# A nanobody against sirohydrochlorin nickelochelatase

The target, sirohydrochlorin nickelochelatase from Methanomicrobium (possibly one domain of it): MSKTGFLLVGHGSTKPYNKQLIENTAKLIAQKEKDYIVKCAFMENSTPSIPEIIDTFRSEDIDKMLVVPLFLARGVHIDVDIPEILGIPECGHKGTFKTAKGEVPLVFASPIGDNPMLADLMISSAKNALKEYL

The starting nanobody: DVQLQESGGGSVQAGGSLTLSCTASGLDLKYENVGWYRQAPGKERELIATISAIDNTNYKDSVQGRFIITRDNTGDNTKSTVTLQMNRLKPEDTAVYYCNTRDPGDGTETWGQGTRVTVSS

Co-folded model of the target and the binder:
Amino acid sequence: MSKTGFLLVGHGSTKPYNKQLIENTAKLIAQKEKDYIVKCAFMENSTPSIPEIIDTFRSEDIDKMLVVPLFLARGVHIDVDIPEILGIPECGHKGTFKTAKGEVPLVFASPIGDNPMLADLMISSAKNALKEYL
Amino acid sequence: DVQLQESGGGSVQAGGSLTLSCTASGLDLKYENVGWYRQAPGKERELIATISAIDNTNYKDSVQGRFIITRDNTGDNTKSTVTLQMNRLKPEDTAVYYCNTRDPGDGTETWGQGTRVTVSS
């Protein structure tokens, strides 16, 4: 049964914390979704980059390739840079991905954006801070 | 220090073919977005072909089916070459051809010096 390629993209940082967050999130995604082959990439300062890692999906048995940004909102990386890397139009979300078995759909997800769960996470962070530091 | 160098330009009769090459120093083109632009006399520089950092290609309608952009990663060092195979050349293809790269992280652009292509009737 063919799986789904899932590339989780972080911004990257000269500090280790963004990379640790992205890798830990990818691990949780893989635990929750057994049909996903999950890997990580970074835009800046951290390795691997999108081009470096996405090639490793070409030999996997996938029928679609997802590129998912762990970004809060739209910006230059979302609207311009990642689309250009993927060879899709600016602000675009749909393309193709060459695999050893042929071309499959490539889908570039929107950032988190105006998601109600973001409010829940912010409230949780506030409650944890009050408990721990007050 | 990043520099791009185009090569392969020259004169050819209509219907002929040329292959342009783009190489870089101070940068490996393996994972770069690379574009070919051209500028005809008295015209604005125009984008005609791109190869994305993940090897997806796009072409301007005026060259689609005649021009082929490719990336070759088989060199001994870390350098890759991007080529533009130009087939069935027409006089309107006469221009100076430039390669350009854009850093996928910060969007920084680098341009080559250009190579002249002349297509005679």
């Amino acid at each position: 049964m063919s799986k789904t390629g899932f590339l989780l993209v972080g911004h990257g940082s000269t500090k280790p914390y963004n990379k640790q967050l992205i890798e830990n999130t990818a691990k949780l995604i893989a635990q929750k979704e057994k049909d996903y082959i999950v890997k990580c990439a970074f835009m800046e300062n951290s390795t691997p980059s999108i081009p470096e890692i996405i090639d490793t999906f070409r030999s996997e048995d996938i029928d679609k390739m997802l590129v998912v940004p762990l970004f809060l909102a739209r910006g230059v990386h979302i609207d311009v840079d990642i689309p250009e890397i993927l060879g899709i139009p600016e602000c675009g979300h749909k393309g193709t991905f060459k695999t050893a078995k042929g071309e499959v759909p490539l889908v570039f997800a929107s950032p988190i954006g105006d998601n109600p769960m973001l409010a829940d996470l912010m409230i949780s962070s506030a409650k944890n801070a009050l408990k721990e530091y007050l | 220090d990043v520099q791009l160098q185009e090569s392969g330009g020259g004169s050819v009769q209509a219907g002929g073919s040329l292959t342009l090459s783009c190489t870089a120093s101070g940068l490996d083109l393996k994972y770069e977005n690379v574009g070919w632009y051209r500028q005809a006399p008295g015209k604005e520089r125009e984008l005609i072909a791109t190869i994305s950092a993940i090897d997806n290609t796009n072409y301007k309608d005026s060259v689609q089916g005649r021009f082929i952009i490719t990336r070759d990663n088989t060199g001994d060092n870390t350098k890759s070459t991007v080529t533009l195979q130009m087939n069935r050349l027409k006089p309107e293809d006469t221009a100076v051809y430039y390669c350009n790269t854009r850093d996928p992280g910060d969007g920084t652009e680098t341009w080559g010096q250009g190579t002249r292509v002349t297509v005679s009737s």

The site is largely helical. The nanobody's CDR1 loop lies against target Pro51, Glu52 and Glu84, CDR2 follows target Ile85, Leu86 and Gly87, and CDR3 reaches target Glu84 and Ile85. Residues are numbered sequentially along each chain, without an antibody numbering scheme.

All structures and binding effects here are computed, and none has been checked by experiment. Each mutant is made from, and compared with, the best design so far, called the parent sequence. Edited residues always belong to the binder.

## CDR1 and CDR3 at the target's helices

Q: Asp106 in CDR3 has no lasting contact with the target. What does Asp106Tyr do?

A: Predicted binding is far weaker, and the edit is dropped. The model cannot place this mutant reliably. With no direct contact to lose, the cause is unclear, though a bulky ring may disturb the loop.

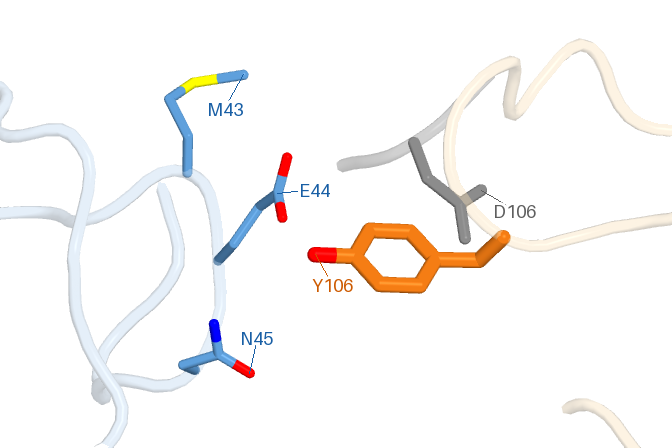
Asp106Tyr is laid onto the parent's pose near target Met43, Glu44 and Asn45, with the old side chain gray, the new one orange and target residues blue. In every panel, a dashed line is a polar contact in that particular model; the discussion ignores those that don't recur across predictions.

Q: Tyr31 in CDR1 rests against target Pro51 and Glu52. How does Tyr31Thr fare?

A: By the model, the mutant is much less likely to bind, so Tyr31 stays. No dependable binding arrangement emerges. Aromatic rings stack well on proline, and threonine is probably too short to cover the same surface.

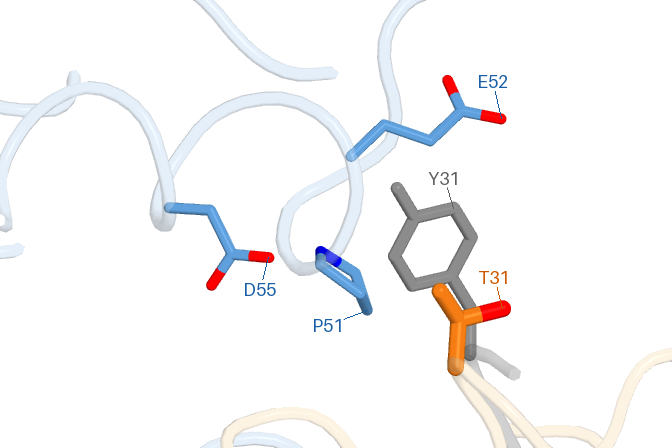
Tyr31Thr is shown with target Pro51, Glu52 and Asp55.

Q: Pro104 in CDR3 leans on target Ile85. What follows from Pro104Ala?

A: Predicted binding is about the same, and the parent sequence stands. Alanine still meets target Ile85, although binder Ile54 loses touch with target Pro51. A small nonpolar side chain seems sufficient here.

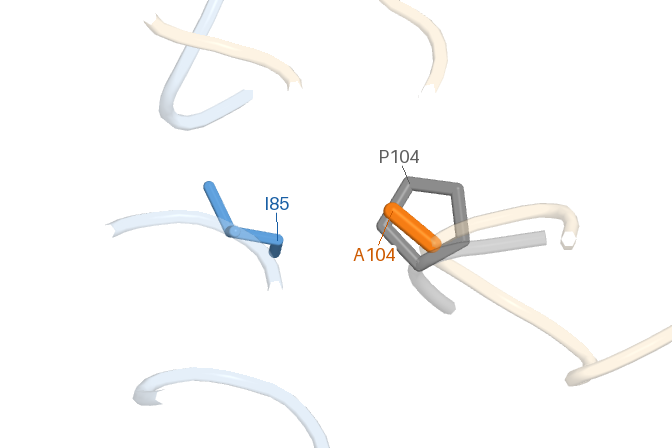
Pro104Ala is shown with target Ile85.

Q: Asn33 in CDR1 sits against target Glu84. What is the effect of Asn33Asp?

A: The edit makes predicted binding much weaker and is discarded. The nanobody's position becomes uncertain. Aspartate has nearly the shape of asparagine, so the likely trouble is its negative charge beside a glutamate.

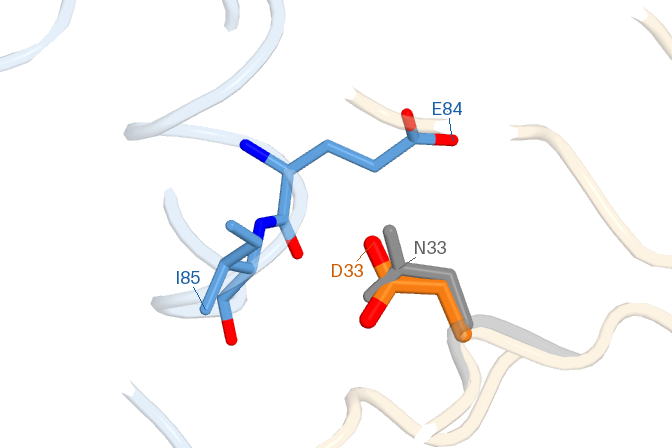
Asn33Asp is laid onto the parent's pose beside target Glu84 and Ile85.

Q: Tyr31 covers target Pro51 and Glu52. What happens with Tyr31Ala?

A: This mutant is far less likely to bind, by the model, and is set aside. As with threonine, no trustworthy complex results. A methyl group presumably leaves most of that patch uncovered.

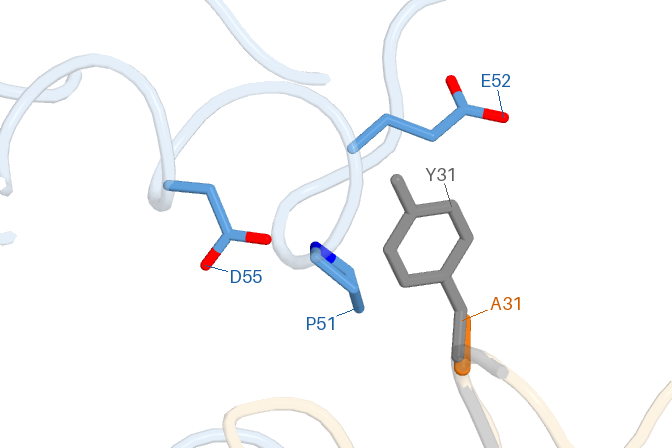
Tyr31Ala is shown with target Pro51, Glu52 and Asp55.

## CDR2 and the neighboring loops

Q: Asn56 in CDR2 hydrogen bonds to the backbone of target Leu86 and Thr96. What does Asn56Thr change?

A: Predicted binding is far weaker, so asparagine remains. The model settles on no clear docking. Threonine is polar too, but its shorter, branched side chain probably cannot reproduce the amide's bonds.

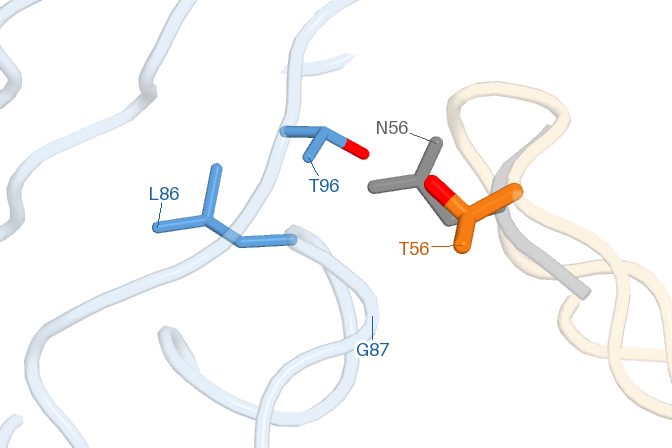
Asn56Thr is shown with target Leu86, Gly87 and Thr96.

Q: Back in CDR1, Asn33 touches target Glu84. How does Asn33Pro turn out?

A: The model makes binding much less likely, and the edit is rejected. The complex is poorly defined. Proline offers no hydrogen bond donor and restricts the backbone, and either feature could be responsible.

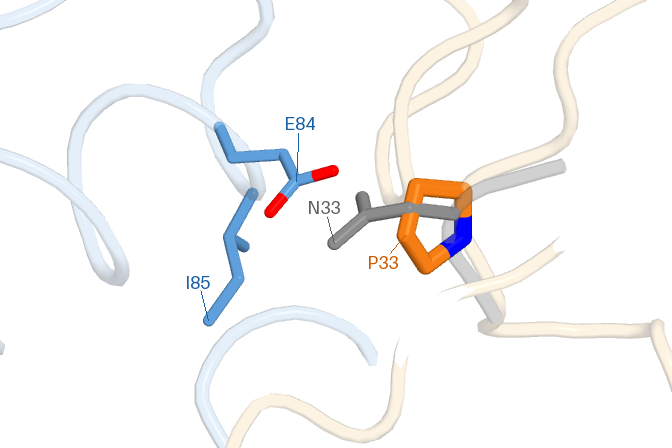
Asn33Pro is shown with target Glu84 and Ile85.

Q: Glu32 in CDR1 makes no consistent target contact. What comes of Glu32Arg?

A: Predicted binding is stronger, and this mutant becomes the parent sequence. Arg32 makes no consistent contact either, so contacts do not explain the gain. Reversing the charge may suit a site that carries acidic residues such as target Glu52 and Glu84.

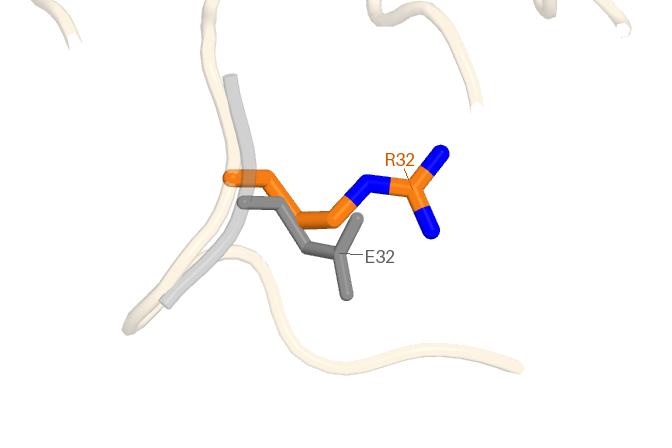
Glu32Arg is shown with no target residue close enough to draw.

Q: Ser52 in CDR2 hydrogen bonds to the backbone of target Ile85. What does Ser52Phe do?

A: Predicted binding is weaker, and serine stays. The ring lies against target Gly87, but the serine's bond is gone. Binder Ile54 also loses its backbone bond and packing with target Ile85, and binder Asn56 loses its bond to target Leu86. The added bulk appears to lever CDR2 away.

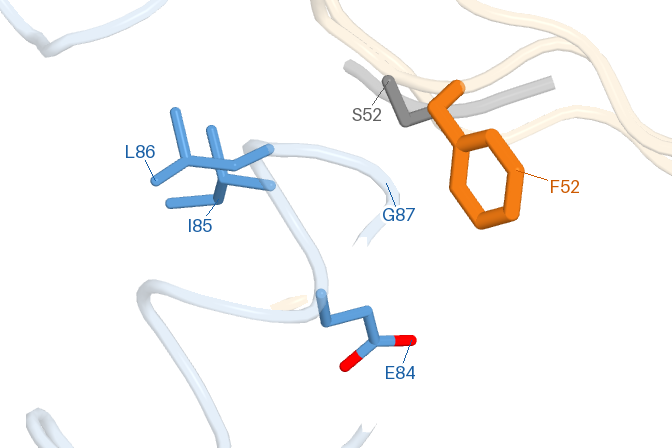
Ser52Phe is shown with target Glu84, Ile85, Leu86 and Gly87.

Q: Asn33 touches target Glu84, while Gly105 in CDR3 has no regular partner. How do Asn33Thr and Gly105Ser fare together?

A: The double mutant is more likely to bind, by the model, and both edits enter the parent sequence. Thr33 still lies against target Glu84 and adds a hydrogen bond to its backbone. Ser105 meets target Glu44, and binder Ala53 gains a backbone bond with target Ile85. Threonine's neutral hydroxyl plausibly suits this spot, but this mutant cannot separate the two edits.

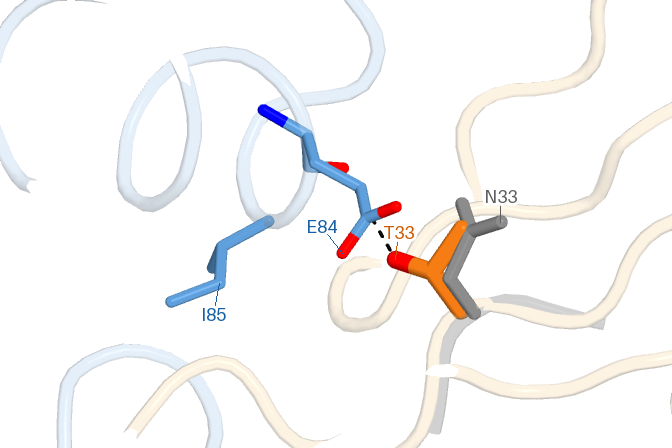
Asn33Thr is shown with target Glu84 and Ile85.

Q: Ser52 bonds to the backbone of target Ile85. What is the result of Ser52Ala?

A: Predicted binding is stronger, and Ala52 is carried forward. It only grazes the target from Glu84 to Gly87. Binder Asn56 gives up its bond to the Leu86 backbone and gains another to target Thr96. Taken with the phenylalanine result, this suggests that small size matters more here than a hydroxyl.

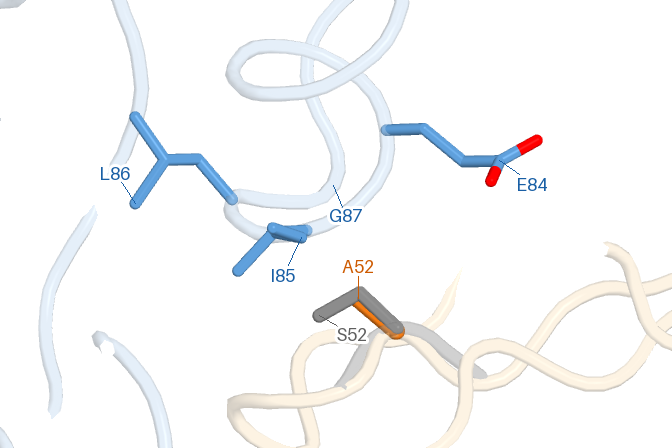
Ser52Ala is shown with target Glu84, Ile85, Leu86 and Gly87.

Q: Ala52 lightly brushes that stretch, and Asn58 hydrogen bonds to the backbone of target Gly87. What about Ala52Arg with Asn58Asp?

A: Binding becomes far less likely in the model, and neither edit is kept. No convincing placement is found. Arginine may crowd the space, and aspartate lacks the amide's hydrogen bond donor, but the blame cannot be assigned to either alone.

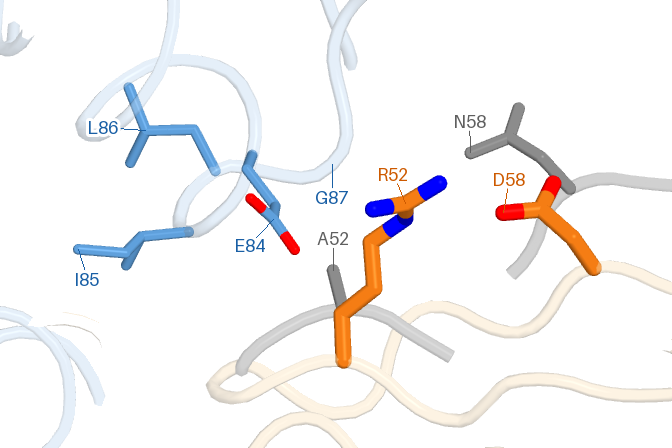
Ala52Arg and Asn58Asp are shown with target Glu84, Ile85, Leu86 and Gly87.

## The edges of the interface

Q: Tyr31 lies over target Pro51 and Glu52. How does Tyr31Glu compare?

A: Predicted binding is weaker, so tyrosine stays. Glutamate keeps both contacts and hydrogen bonds to target Ser49, but it brings a negative charge close to target Glu52. Its length may preserve packing that threonine and alanine cannot, while repulsion and the missing ring probably outweigh the new bond.

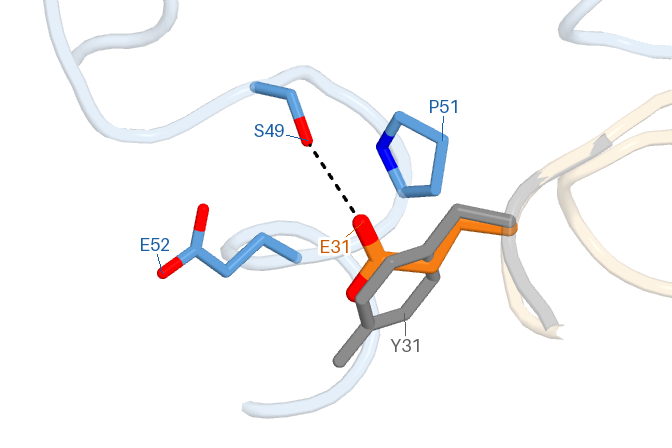
Tyr31Glu is shown with target Ser49, Pro51 and Glu52.

Q: Asn56 now hydrogen bonds to both the backbone and the side chain of target Thr96. What does Asn56Leu bring?

A: The mutant is much less likely to bind, by the model, and is not retained. Leucine rests against target Gly87 and makes neither bond. Together with the threonine result, this points to a need for the amide's reach and polarity.

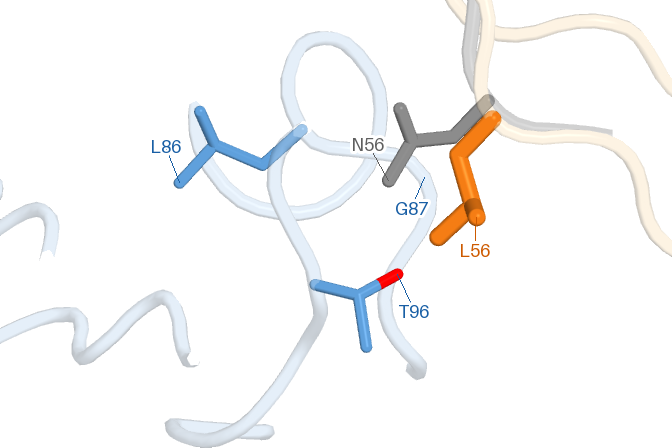
Asn56Leu is shown with target Leu86, Gly87 and Thr96.

Q: In CDR3, Arg102 forms salt bridges with target Asp81 and Glu84, and Ser105 touches target Glu44. What happens with Arg102Phe and Ser105Tyr?

A: Predicted binding is far weaker, and the parent sequence is unchanged. The model cannot position the mutant with any certainty. Phenylalanine cannot form salt bridges and tyrosine may crowd the loop, though their effects are not separated.

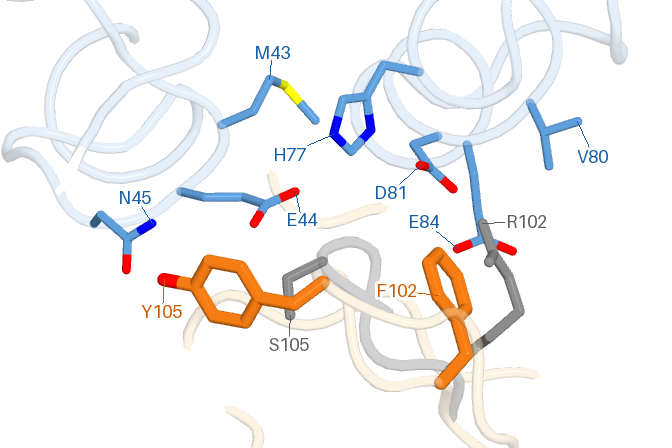
Arg102Phe and Ser105Tyr are laid onto the parent's pose near target Glu44, His77, Asp81 and Glu84.

Q: Ser105 sits against target Glu44. What does the reversal Ser105Gly do?

A: Predicted binding is essentially unchanged, and serine is retained. Glycine only skims target Glu44 and His77. The serine thus seems to add little, suggesting that Thr33 supplied most of the earlier paired gain, although this comparison is made with Ala52 present.

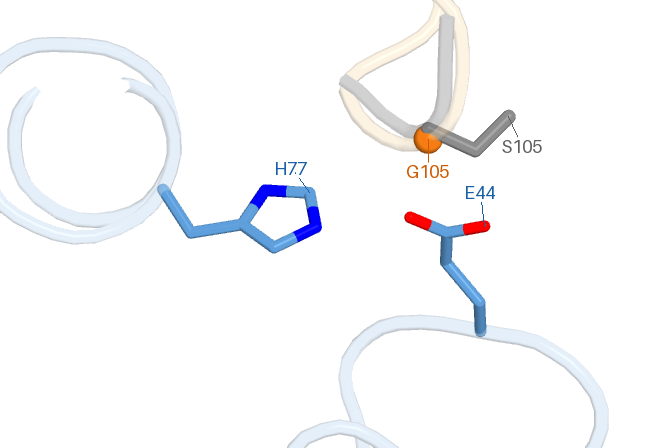
Ser105Gly is shown with target Glu44 and His77.

## The whole interface

The best design carries Glu32Arg, Asn33Thr, Ser52Ala and Gly105Ser. Its predicted binding is far stronger than that of the starting nanobody, and the model is confident of its interface.

Its sequence: DVQLQESGGGSVQAGGSLTLSCTASGLDLKYRTVGWYRQAPGKERELIATIAAIDNTNYKDSVQGRFIITRDNTGDNTKSTVTLQMNRLKPEDTAVYYCNTRDPSDGTETWGQGTRVTVSS

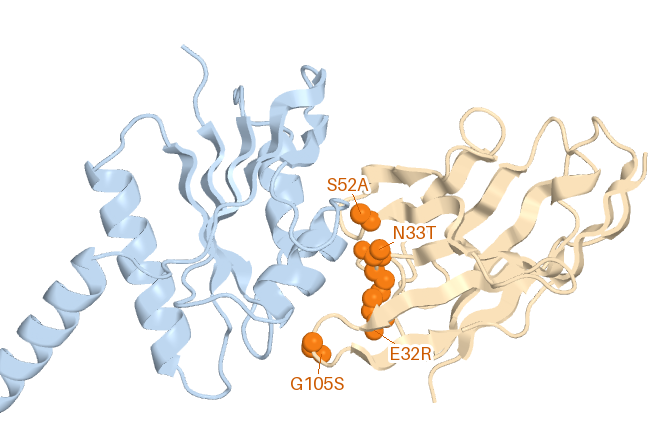
The final complex is shown with the target pale blue, the binder pale orange and the side chains that differ from the start as orange spheres.

The predictions favor a binder built around the target's Glu84 to Gly87 stretch. Binder Ala53 and Ile54 provide nonpolar packing around target Ile85, and binder Ile54 adds hydrogen bonds to target Ile85 and Arg58, though neither binder position is varied here. Small, neutral side chains suit the neighboring positions: alanine at binder 52 and threonine at binder 33.

They also favor tyrosine at binder 31 over target Pro51, and asparagine at binder 56 for bonding to target Thr96. Binder Asn58, bonded to target Gly87, and Arg102, paired with target Asp81 and Glu84, look worth keeping, although each is edited only as part of a pair. Arginine is preferred to glutamate at binder 32, while binder 104 and 105 tolerate the small substitutions tried.

The changes to avoid, by the model, are acidic side chains at binder 31 or 33, short ones at 31, proline at 33, bulk at 52, loss of the amide at 56 and tyrosine at 106.